User: How does a nanobody hold a site made largely of loops, where exposed hydrophobic side chains lie among polar groups and backbone that would otherwise bond with water? The target is the CSON012388 protein from Nematocera.

Target: MTLDSMALAEKVQAKVHQEYKILAEFKMLQSESIPGLYLIPSAESSFAWFGVIFVRQGLYQDGIFRFLISIPQEFPNTSQPPTVIFQSQVYHPSICPFTGTMDISEAFPKYSSENHLWQIAKYIIYLFEYPDQGKTVNKEAFDAWTENNAEFMAKVKECVKLSIDKLYDPAPTEDKHYIKFDKYDNELHEPVLNEMKNYAEESL

Starting nanobody: QVQLVESGGGLVQPGGRLRLSCAASGFRFEDYSMQWYRQSPGTERELVAAISRFPGLTDYGDSVKGRFTISRDNAKTTVYLEMNSLKPEDTATYYCSALGVLLRYWGRGTQVTVSS

Predicted complex (target, then binder):
């Protein structure tokens, strides 16, 4: 066995260990049973988790927003938090209007072994319930929230409607775990919940 | 298969103008933010301009603000970079990039040279 072959074997073992840690994060998330929030790891990369949030109450009520959680490649050996990126166009003080990235740094300034993806998931829900309690990255939205609430509510209703209008758009990827909805099926929650359960049962 | 094909590069005098185009195929263009990056030998690739997948939003590097304009035509699946008041420091290989929520694609680049 050469030195190059030994280095490769060590890299493979590190990748396998990393995959097990990511799977453990998914199983913790599943056990939390967070209502209205669904996350399914990509079939092509366990570092990318396809997400959907069904907002049941509050200002964003009835919104069905698609997002991605991107786990750093150095996980778990990094203090960099996972990135939350919305595919849906969302009008929100903590979501960048240009990139769709939700800033989670108020809750996760550093990421450690005590932090888990299920906590990020709950924080996403929290920010949809309390849009002014996170880090502001869309100043126009924050100013509307504080100074012109009627304008804020109108733009929120627009993004909620847009999320529904675009629900059945073609998938942006061939990944079989991308969450798809059947436009001829009135059940939205049950298919996603079942897909998430199936992933958990097929994984370690 | 995904393709990003840049065109419109060339040699131009300082103060001149060029229009770069990037024709895209093999993916749903409207789901991707489009960018122009540039790179000179021995330097890191730098963002020049970006246009969001969300309507009406653009961003520019500080050194090109007011001189360059990015635009897109979703019907033609093409992104453009209008470059005015060109300077020798704008000399670089210009790369088109498409960024979706999951994937990023790169073009092969087109050379822009600003020299008297």
């Amino acid at each position: 066995m050469t030195l190059d072959s030994m280095a490769l074997a060590e890299k493979v073992q590190a990748k396998v260990h990393q995959e097990y840690k990511i799977l453990a994060e998914f199983k913790m998330l599943q056990s939390e049973s967070i209502p209205g929030l669904y996350l399914i790891p990509s079939a092509e990369s366990s570092f990318a988790w396809f997400g959907v949030i069904f907002v049941r109450q509050g200002l964003y009520q009835d919104g069905i927003f698609r997002f991605l959680i991107s786990i750093p490649q150095e996980f778990p050996n990094t203090s960099q938090p996972p990135t939350v990126i919305f595919q849906s166009q969302v009008y929100h003080p903590s979501i960048c209007p240009f990139t769709g990235t939700m800033d989670i740094s108020e809750a996760f300034p550093k990421y450690s072994s005590e932090n888990h993806l299920w906590q990020i998931a709950k924080y996403i829900i929290y920010l949809f319930e309390y849009p002014d309690q996170g880090k502001t990255v869309n100043k126009e939205a924050f100013d509307a929230w504080t100074e012109n609430n009627a304008e804020f509510m109108a733009k929120v209703k627009e993004c909620v409607k847009l999320s529904i209008d675009k629900l059945y758009d073609p998938a942006p990827t061939e990944d079989k775990h991308y969450i798809k909805f059947d436009k001829y099926d009135n059940e939205l929650h049950e298919p996603v919940l079942n897909e998430m359960k199936n992933y958990a049962e097929e994984s370690l | 298969q995904v393709q990003l094909v840049e065109s419109g590069g060339g040699l131009v005098q300082p103060g001149g103008r060029l229009r770069l185009s990037c024709a895209a195929s093999g993916f749903r263009f409207e789901d991707y933010s489009m960018q122009w990056y540039r790179q000179s030998p021995g330097t890191e690739r730098e963002l020049v301009a970006a246009i969001s997948r969300f309507p009406g939003l653009t961003d520019y590097g500080d050194s090109v603000k007011g001189r360059f304009t990015i635009s897109r035509d979703n019907a033609k699946t093409t992104v453009y970079l209008e470059m005015n008041s060109l300077k020798p420091e704008d000399t670089a290989t210009y790369y088109c990039s498409a960024l979706g929520v999951l994937l990023r694609y790169w073009g092969r680049g087109t050379q822009v040279t600003v020299s008297s």

Model: It has to cover the hydrophobic surface while giving partners to any polar groups it buries. Every structure and effect here comes from comparing computed models, and none is measured. Numbering runs sequentially along each chain, with no antibody scheme.

Initially, the binder's CDR2 gathers around target Phe98, and its Arg53 bonds to target backbone. In CDR3, Val101 and Leu102 cover a patch around target Leu68 and Ile85. This design is the incumbent until another outranks it.

User: Report the expected outcome of L57Y/G100F.

Model: Binding is likely much improved, and this becomes the incumbent. In CDR2, Tyr57 keeps leucine's contact with target Pro97 and Phe98 and adds hydrogen bonds to target Asn138 and Glu140. In CDR3, Phe100 lies against target Gln87 and Pro172, where glycine had no steady contact. The pose also shifts, bringing binder Ser33 into a hydrogen bond with the target's Phe98 backbone, so neither edit can take sole credit.

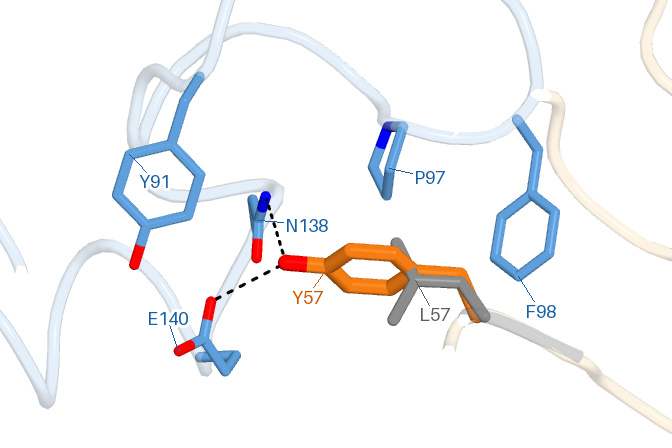
L57Y near target Pro97, Phe98, Asn138 and Glu140, with the old binder laid onto the new pose, the old side chain gray, the new one orange and target residues blue. Here and below, any dashes link polar atoms that lie close in one sampled model; a bond that most other predictions lack is treated as absent in the text.

User: Does L102P improve binding, or is it a liability?

Model: It is predicted to be a serious liability, so leucine stays. Leu102 in CDR3 covers target Leu68, Ser70 and Ile85, whereas proline only grazes Leu68. Binder Leu99 and Val101 lose contacts too, suggesting that proline's rigid ring distorts the loop.

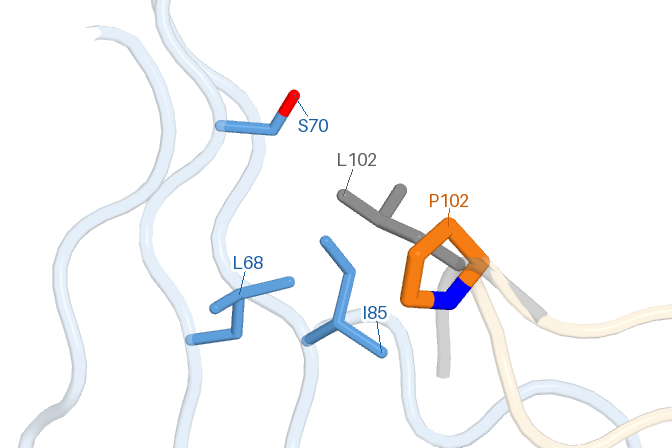
L102P beside target Leu68, Ser70 and Ile85.

User: Would you keep S52P/L99F or drop it?

Model: Drop it; modelled binding suffers badly. Ser52 in CDR2 bonds to the backbone of target Pro97 and touches Phe98, while Leu99 in CDR3 rests on target Thr99. The variant has no reliable placement on the target. Proline could strain CDR2 or phenylalanine could crowd the interface, but the effects can't be separated.

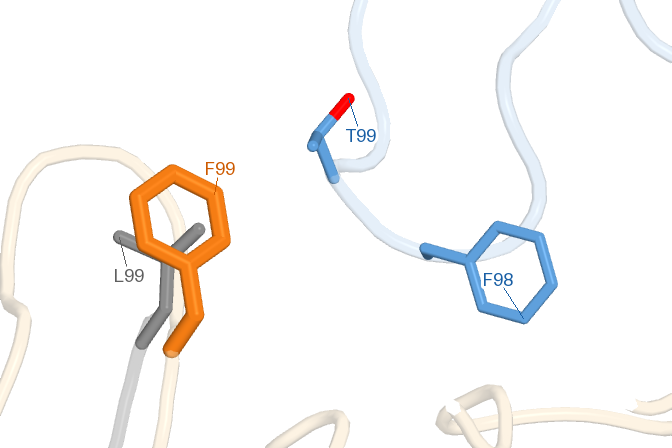
L99F with target Phe98 and Thr99.

User: Does F54S/L102G make a better or a worse binder?

Model: A far worse one, by prediction, and it is set aside. Phe54 in CDR2 covers target Gln89, Val90 and Pro97, and Leu102 covers the patch at target Leu68. No dependable binding mode emerges, plausibly because both loops give up hydrophobic bulk at once.

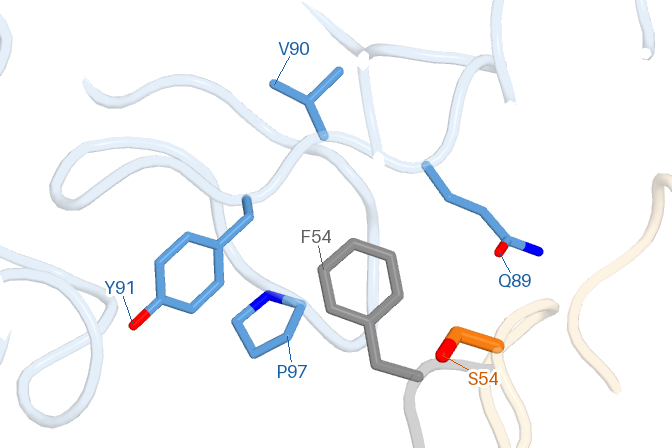
F54S with target Gln89, Val90, Tyr91 and Pro97.

User: What does S33T do to affinity?

Model: It raises predicted affinity, giving a new incumbent. Thr33 in CDR1 preserves serine's hydrogen bond to the backbone of target Phe98 and now also nestles against that residue. The added methyl group probably fills a small space, outweighing a lost contact between binder Leu102 and target Ser70.

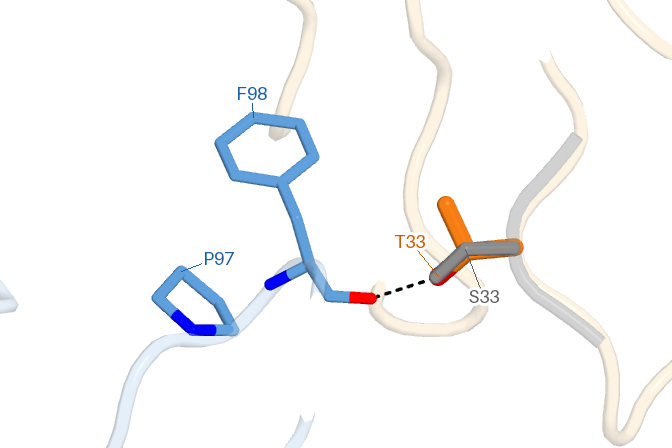
S33T beside target Pro97 and Phe98.

User: Report the expected outcome of E30Y/L99I/V101N/L102Y.

Model: Binding is likely much impaired, and the incumbent stands. Tyr30 in CDR1 gains a hydrogen bond to target Asp169, but CDR3 loses ground. Ile99 has no steady contact, Asn101 keeps target Leu68 while losing Ile85 and Gln87, and Tyr102 trades target Ile85 for Ala48. Uncovering Ile85 is a plausible cause, though no single edit can be blamed.

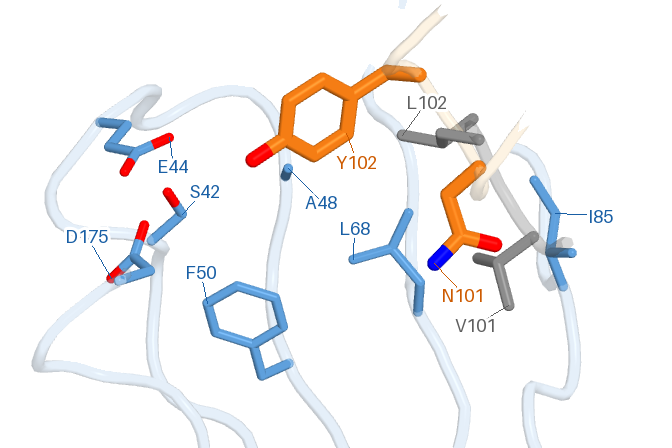
V101N/L102Y with target residues including Ala48, Phe50, Leu68 and Ile85.

User: Is S52A an improvement or a liability?

Model: A predicted improvement, and it joins the incumbent. Ala52 still touches target Phe98 but gives up serine's hydrogen bond to the Pro97 backbone. The contacts don't explain the gain; perhaps that bond barely repays the cost of taking a hydroxyl out of water.

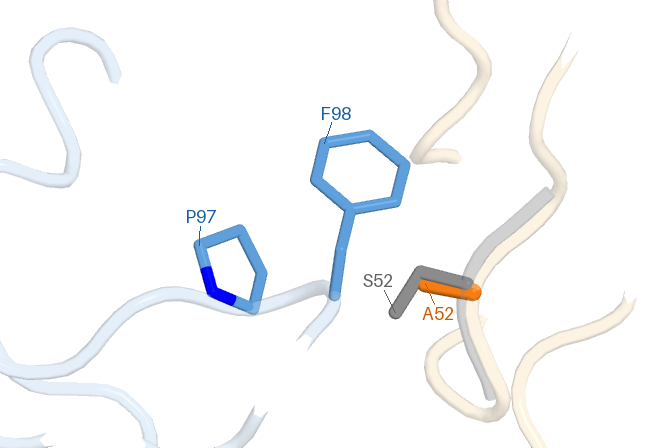
S52A beside target Pro97 and Phe98.

User: Keep Y57R or drop it?

Model: Drop it; binding is expected to suffer. Arginine still hydrogen-bonds to target Asn138, but loses tyrosine's bond to Glu140 and its cover of Pro97 and Phe98. A flexible, charged chain seems a poor substitute for the flat ring, even with an acidic residue nearby.

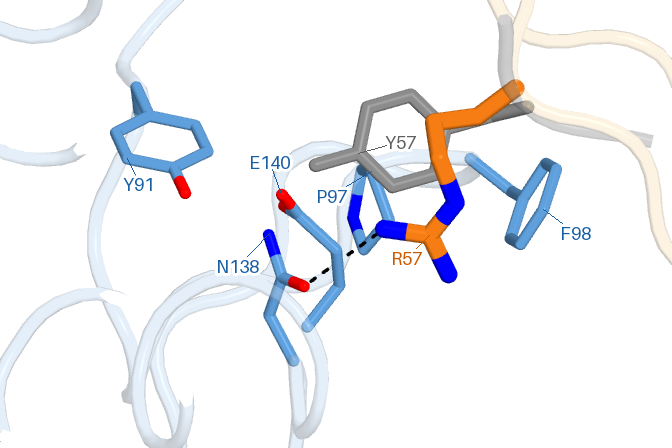
Y57R with target Tyr91, Pro97, Phe98, Asn138 and Glu140.

User: Is the binder better or worse with Y57D/T58V?

Model: Worse in the models, so neither edit is kept. Asp57 retains only target Phe98, and binder Phe54 slips off target Val90 and Pro97. Binder position 58 just brushes target Phe98 with either side chain. That points to the short, acidic Asp57 as the likelier cause, without isolating it.

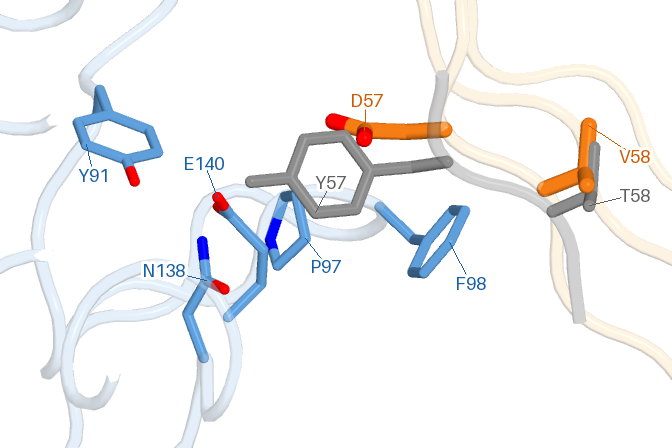
Y57D/T58V with target Tyr91, Pro97, Phe98, Asn138 and Glu140.

User: What happens to affinity with A52M?

Model: Predicted affinity falls sharply, so alanine stays. Ala52 sits directly against target Phe98, and with methionine the binder finds no convincing position. The space probably admits only a small side chain.

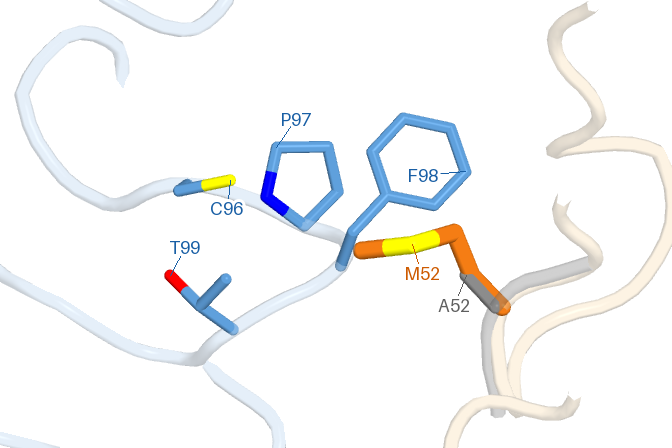
A52M laid onto the earlier design's pose, with target Cys96, Pro97, Phe98 and Thr99.

User: Report the expected outcome of R53S.

Model: Binding is likely comparable, and the incumbent keeps arginine. Arg53 in CDR2 bonds to the backbone of target Phe86, Gln87 and Ser88, whereas serine bonds to Gln89. Meanwhile, binder Phe54 moves from target Val90 and Pro97 to Glu158 and Cys159. The rearrangement may compensate, or arginine's bonds may be worth less than they appear.

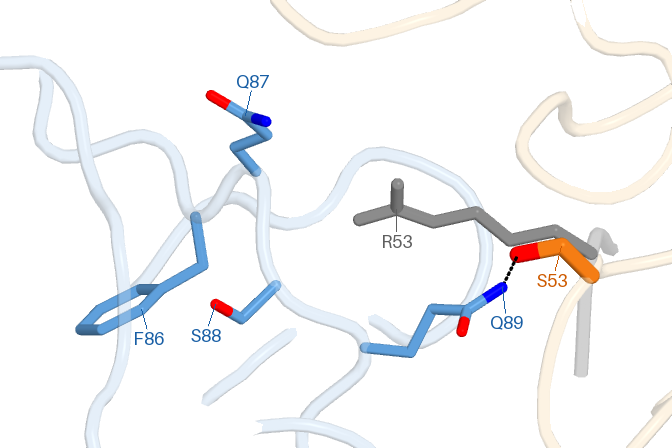
R53S beside target Phe86, Gln87, Ser88 and Gln89.

User: Does R104E help binding or hurt it?

Model: Neither; it is predicted to be neutral and isn't carried forward. This CDR3 position has no stable contact with the target as arginine or glutamate, which probably explains why reversing its charge matters so little.

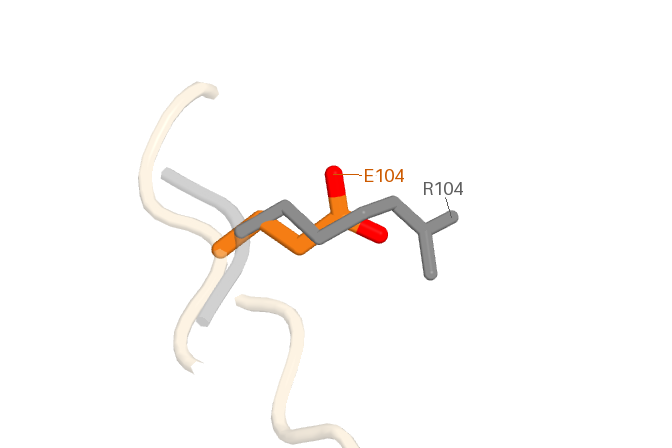
R104E, with no target residue close enough to be drawn.

User: Would you keep D31A/V101S?

Model: Drop it; computed binding suffers. Ala31 in CDR1 forfeits aspartate's salt bridge with target Lys166. Ser101 gains a hydrogen bond to target Gln87 but leaves Leu68 and Ile85, which valine covered. Either loss could be responsible, and the new bond apparently can't offset them.

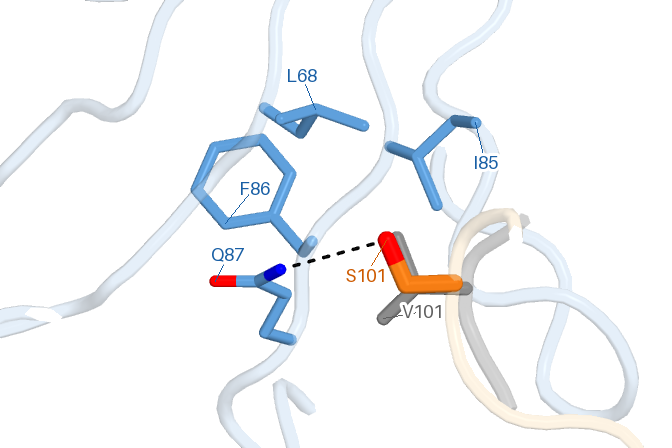
V101S with target Leu68, Ile85, Phe86 and Gln87.

User: Does Y57L give a better or a worse binder?

Model: A worse one, as predicted, so tyrosine stays. Leucine covers target Pro97 and Phe98 but cannot hydrogen-bond to Asn138 or Glu140, and binder Phe54 loses target Val90 and Pro97. This reversal isolates tyrosine's benefit. Together with arginine and aspartate, it suggests the position needs both a broad nonpolar face and a polar tip.

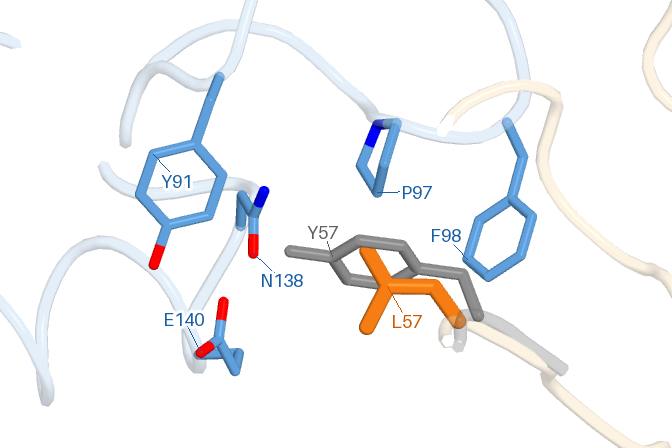
Y57L with target Tyr91, Pro97, Phe98, Asn138 and Glu140.

User: What does R28T/E30D/F54M/R104Q do to affinity?

Model: It raises expected affinity, and all these edits enter the incumbent. Thr28 in CDR1 sheds arginine's salt bridge with target Asp169, but also its closeness to the like-charged Lys166. Met54 keeps target Gln89 and Val90 and exchanges Pro97 for Tyr91. Asp30 only skims target Gln89, as glutamate did, and Gln104 has no steady contact. Less repulsion or methionine's flexible fit could account for the gain, but neither is tested alone.

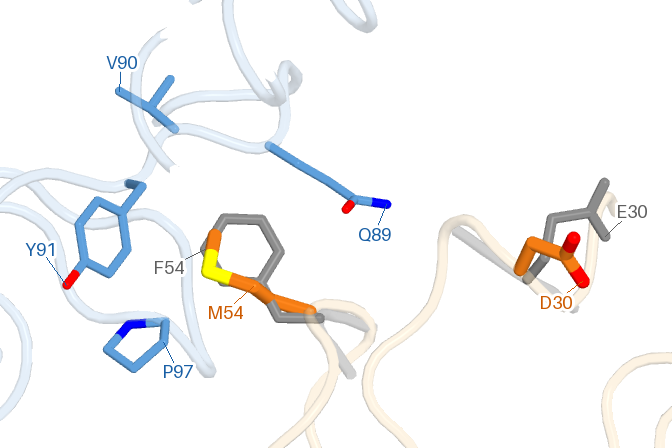
F54M/E30D with target Gln89, Val90, Tyr91 and Pro97.

User: Report the expected outcome of T33I.

Model: Binding is likely much impaired, so threonine stays. Isoleucine touches target Phe98 and Thr99 but cannot bond to the Phe98 backbone. Binder Arg53 also loses its bond to target Phe86, and binder Leu99 leaves target Thr99. Since serine and threonine both supply a hydroxyl, its loss is a likely cause, perhaps compounded by isoleucine's bulk.

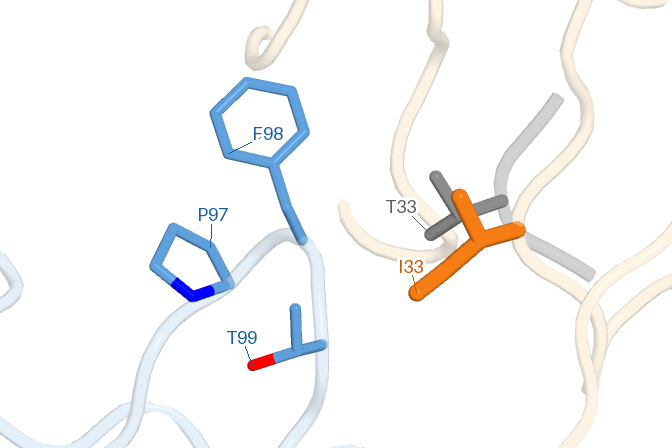
T33I beside target Pro97, Phe98 and Thr99.

User: Is A52S/F100Y a gain or a liability?

Model: Neither; modelled binding is about the same, and the incumbent stands. Ser52 restores the bond to the backbone of target Pro97. Tyr100 keeps phenylalanine's contacts with target Gln87 and Pro172 and adds a hydrogen bond to Gln87. Given alanine's earlier advantage, the edits might cancel, or both may matter little here.

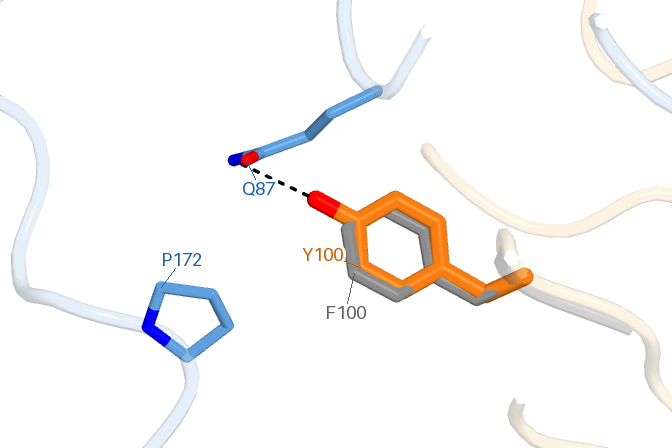
F100Y beside target Gln87 and Pro172.

User: Which design comes out best, and what does this target want?

Model: The best carries R28T/E30D/S33T/S52A/F54M/L57Y/G100F/R104Q. It is predicted to bind far better than the start, with a confidently modelled interface.

Best design: QVQLVESGGGLVQPGGRLRLSCAASGFTFDDYTMQWYRQSPGTERELVAAIARMPGYTDYGDSVKGRFTISRDNAKTTVYLEMNSLKPEDTATYYCSALFVLLQYWGRGTQVTVSS

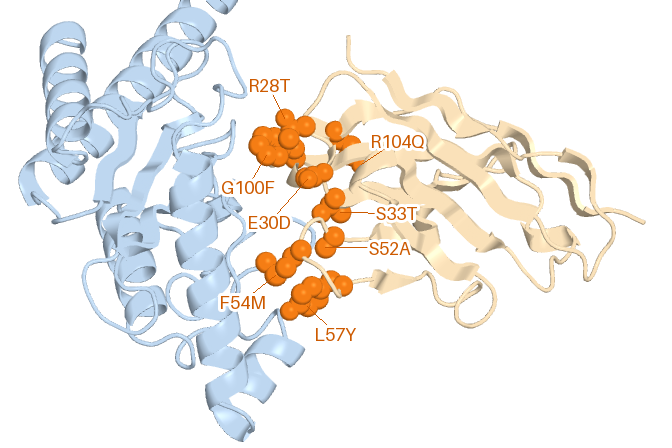
The whole final complex, with the target pale blue, the binder pale orange and side chains that differ from the start as orange spheres.

The predictions favor a close fit around target Phe98. That means threonine at binder position 33 to bond with the backbone, a small residue at 52, preferably alanine, and tyrosine at 57 to cover target Pro97 and Phe98 while reaching Asn138.

They also favor hydrophobic cover on either side: methionine or phenylalanine at binder position 54 against target Gln89 and Val90, an aromatic ring at 100 against target Gln87 and Pro172, and Val101 and Leu102 over target Leu68 and Ile85. Binder Asp31 pairs with target Lys166 and seems worth retaining. Much of this second set rests on combined edits and is less certain. Binder positions 53 and 104 tolerate the substitutions tried.

The models argue against bulk at binder position 52, isoleucine at 33, proline at 102, and the leucine or charged replacements of Tyr57. They also caution against trading hydrophobic cover for extra hydrogen bonds.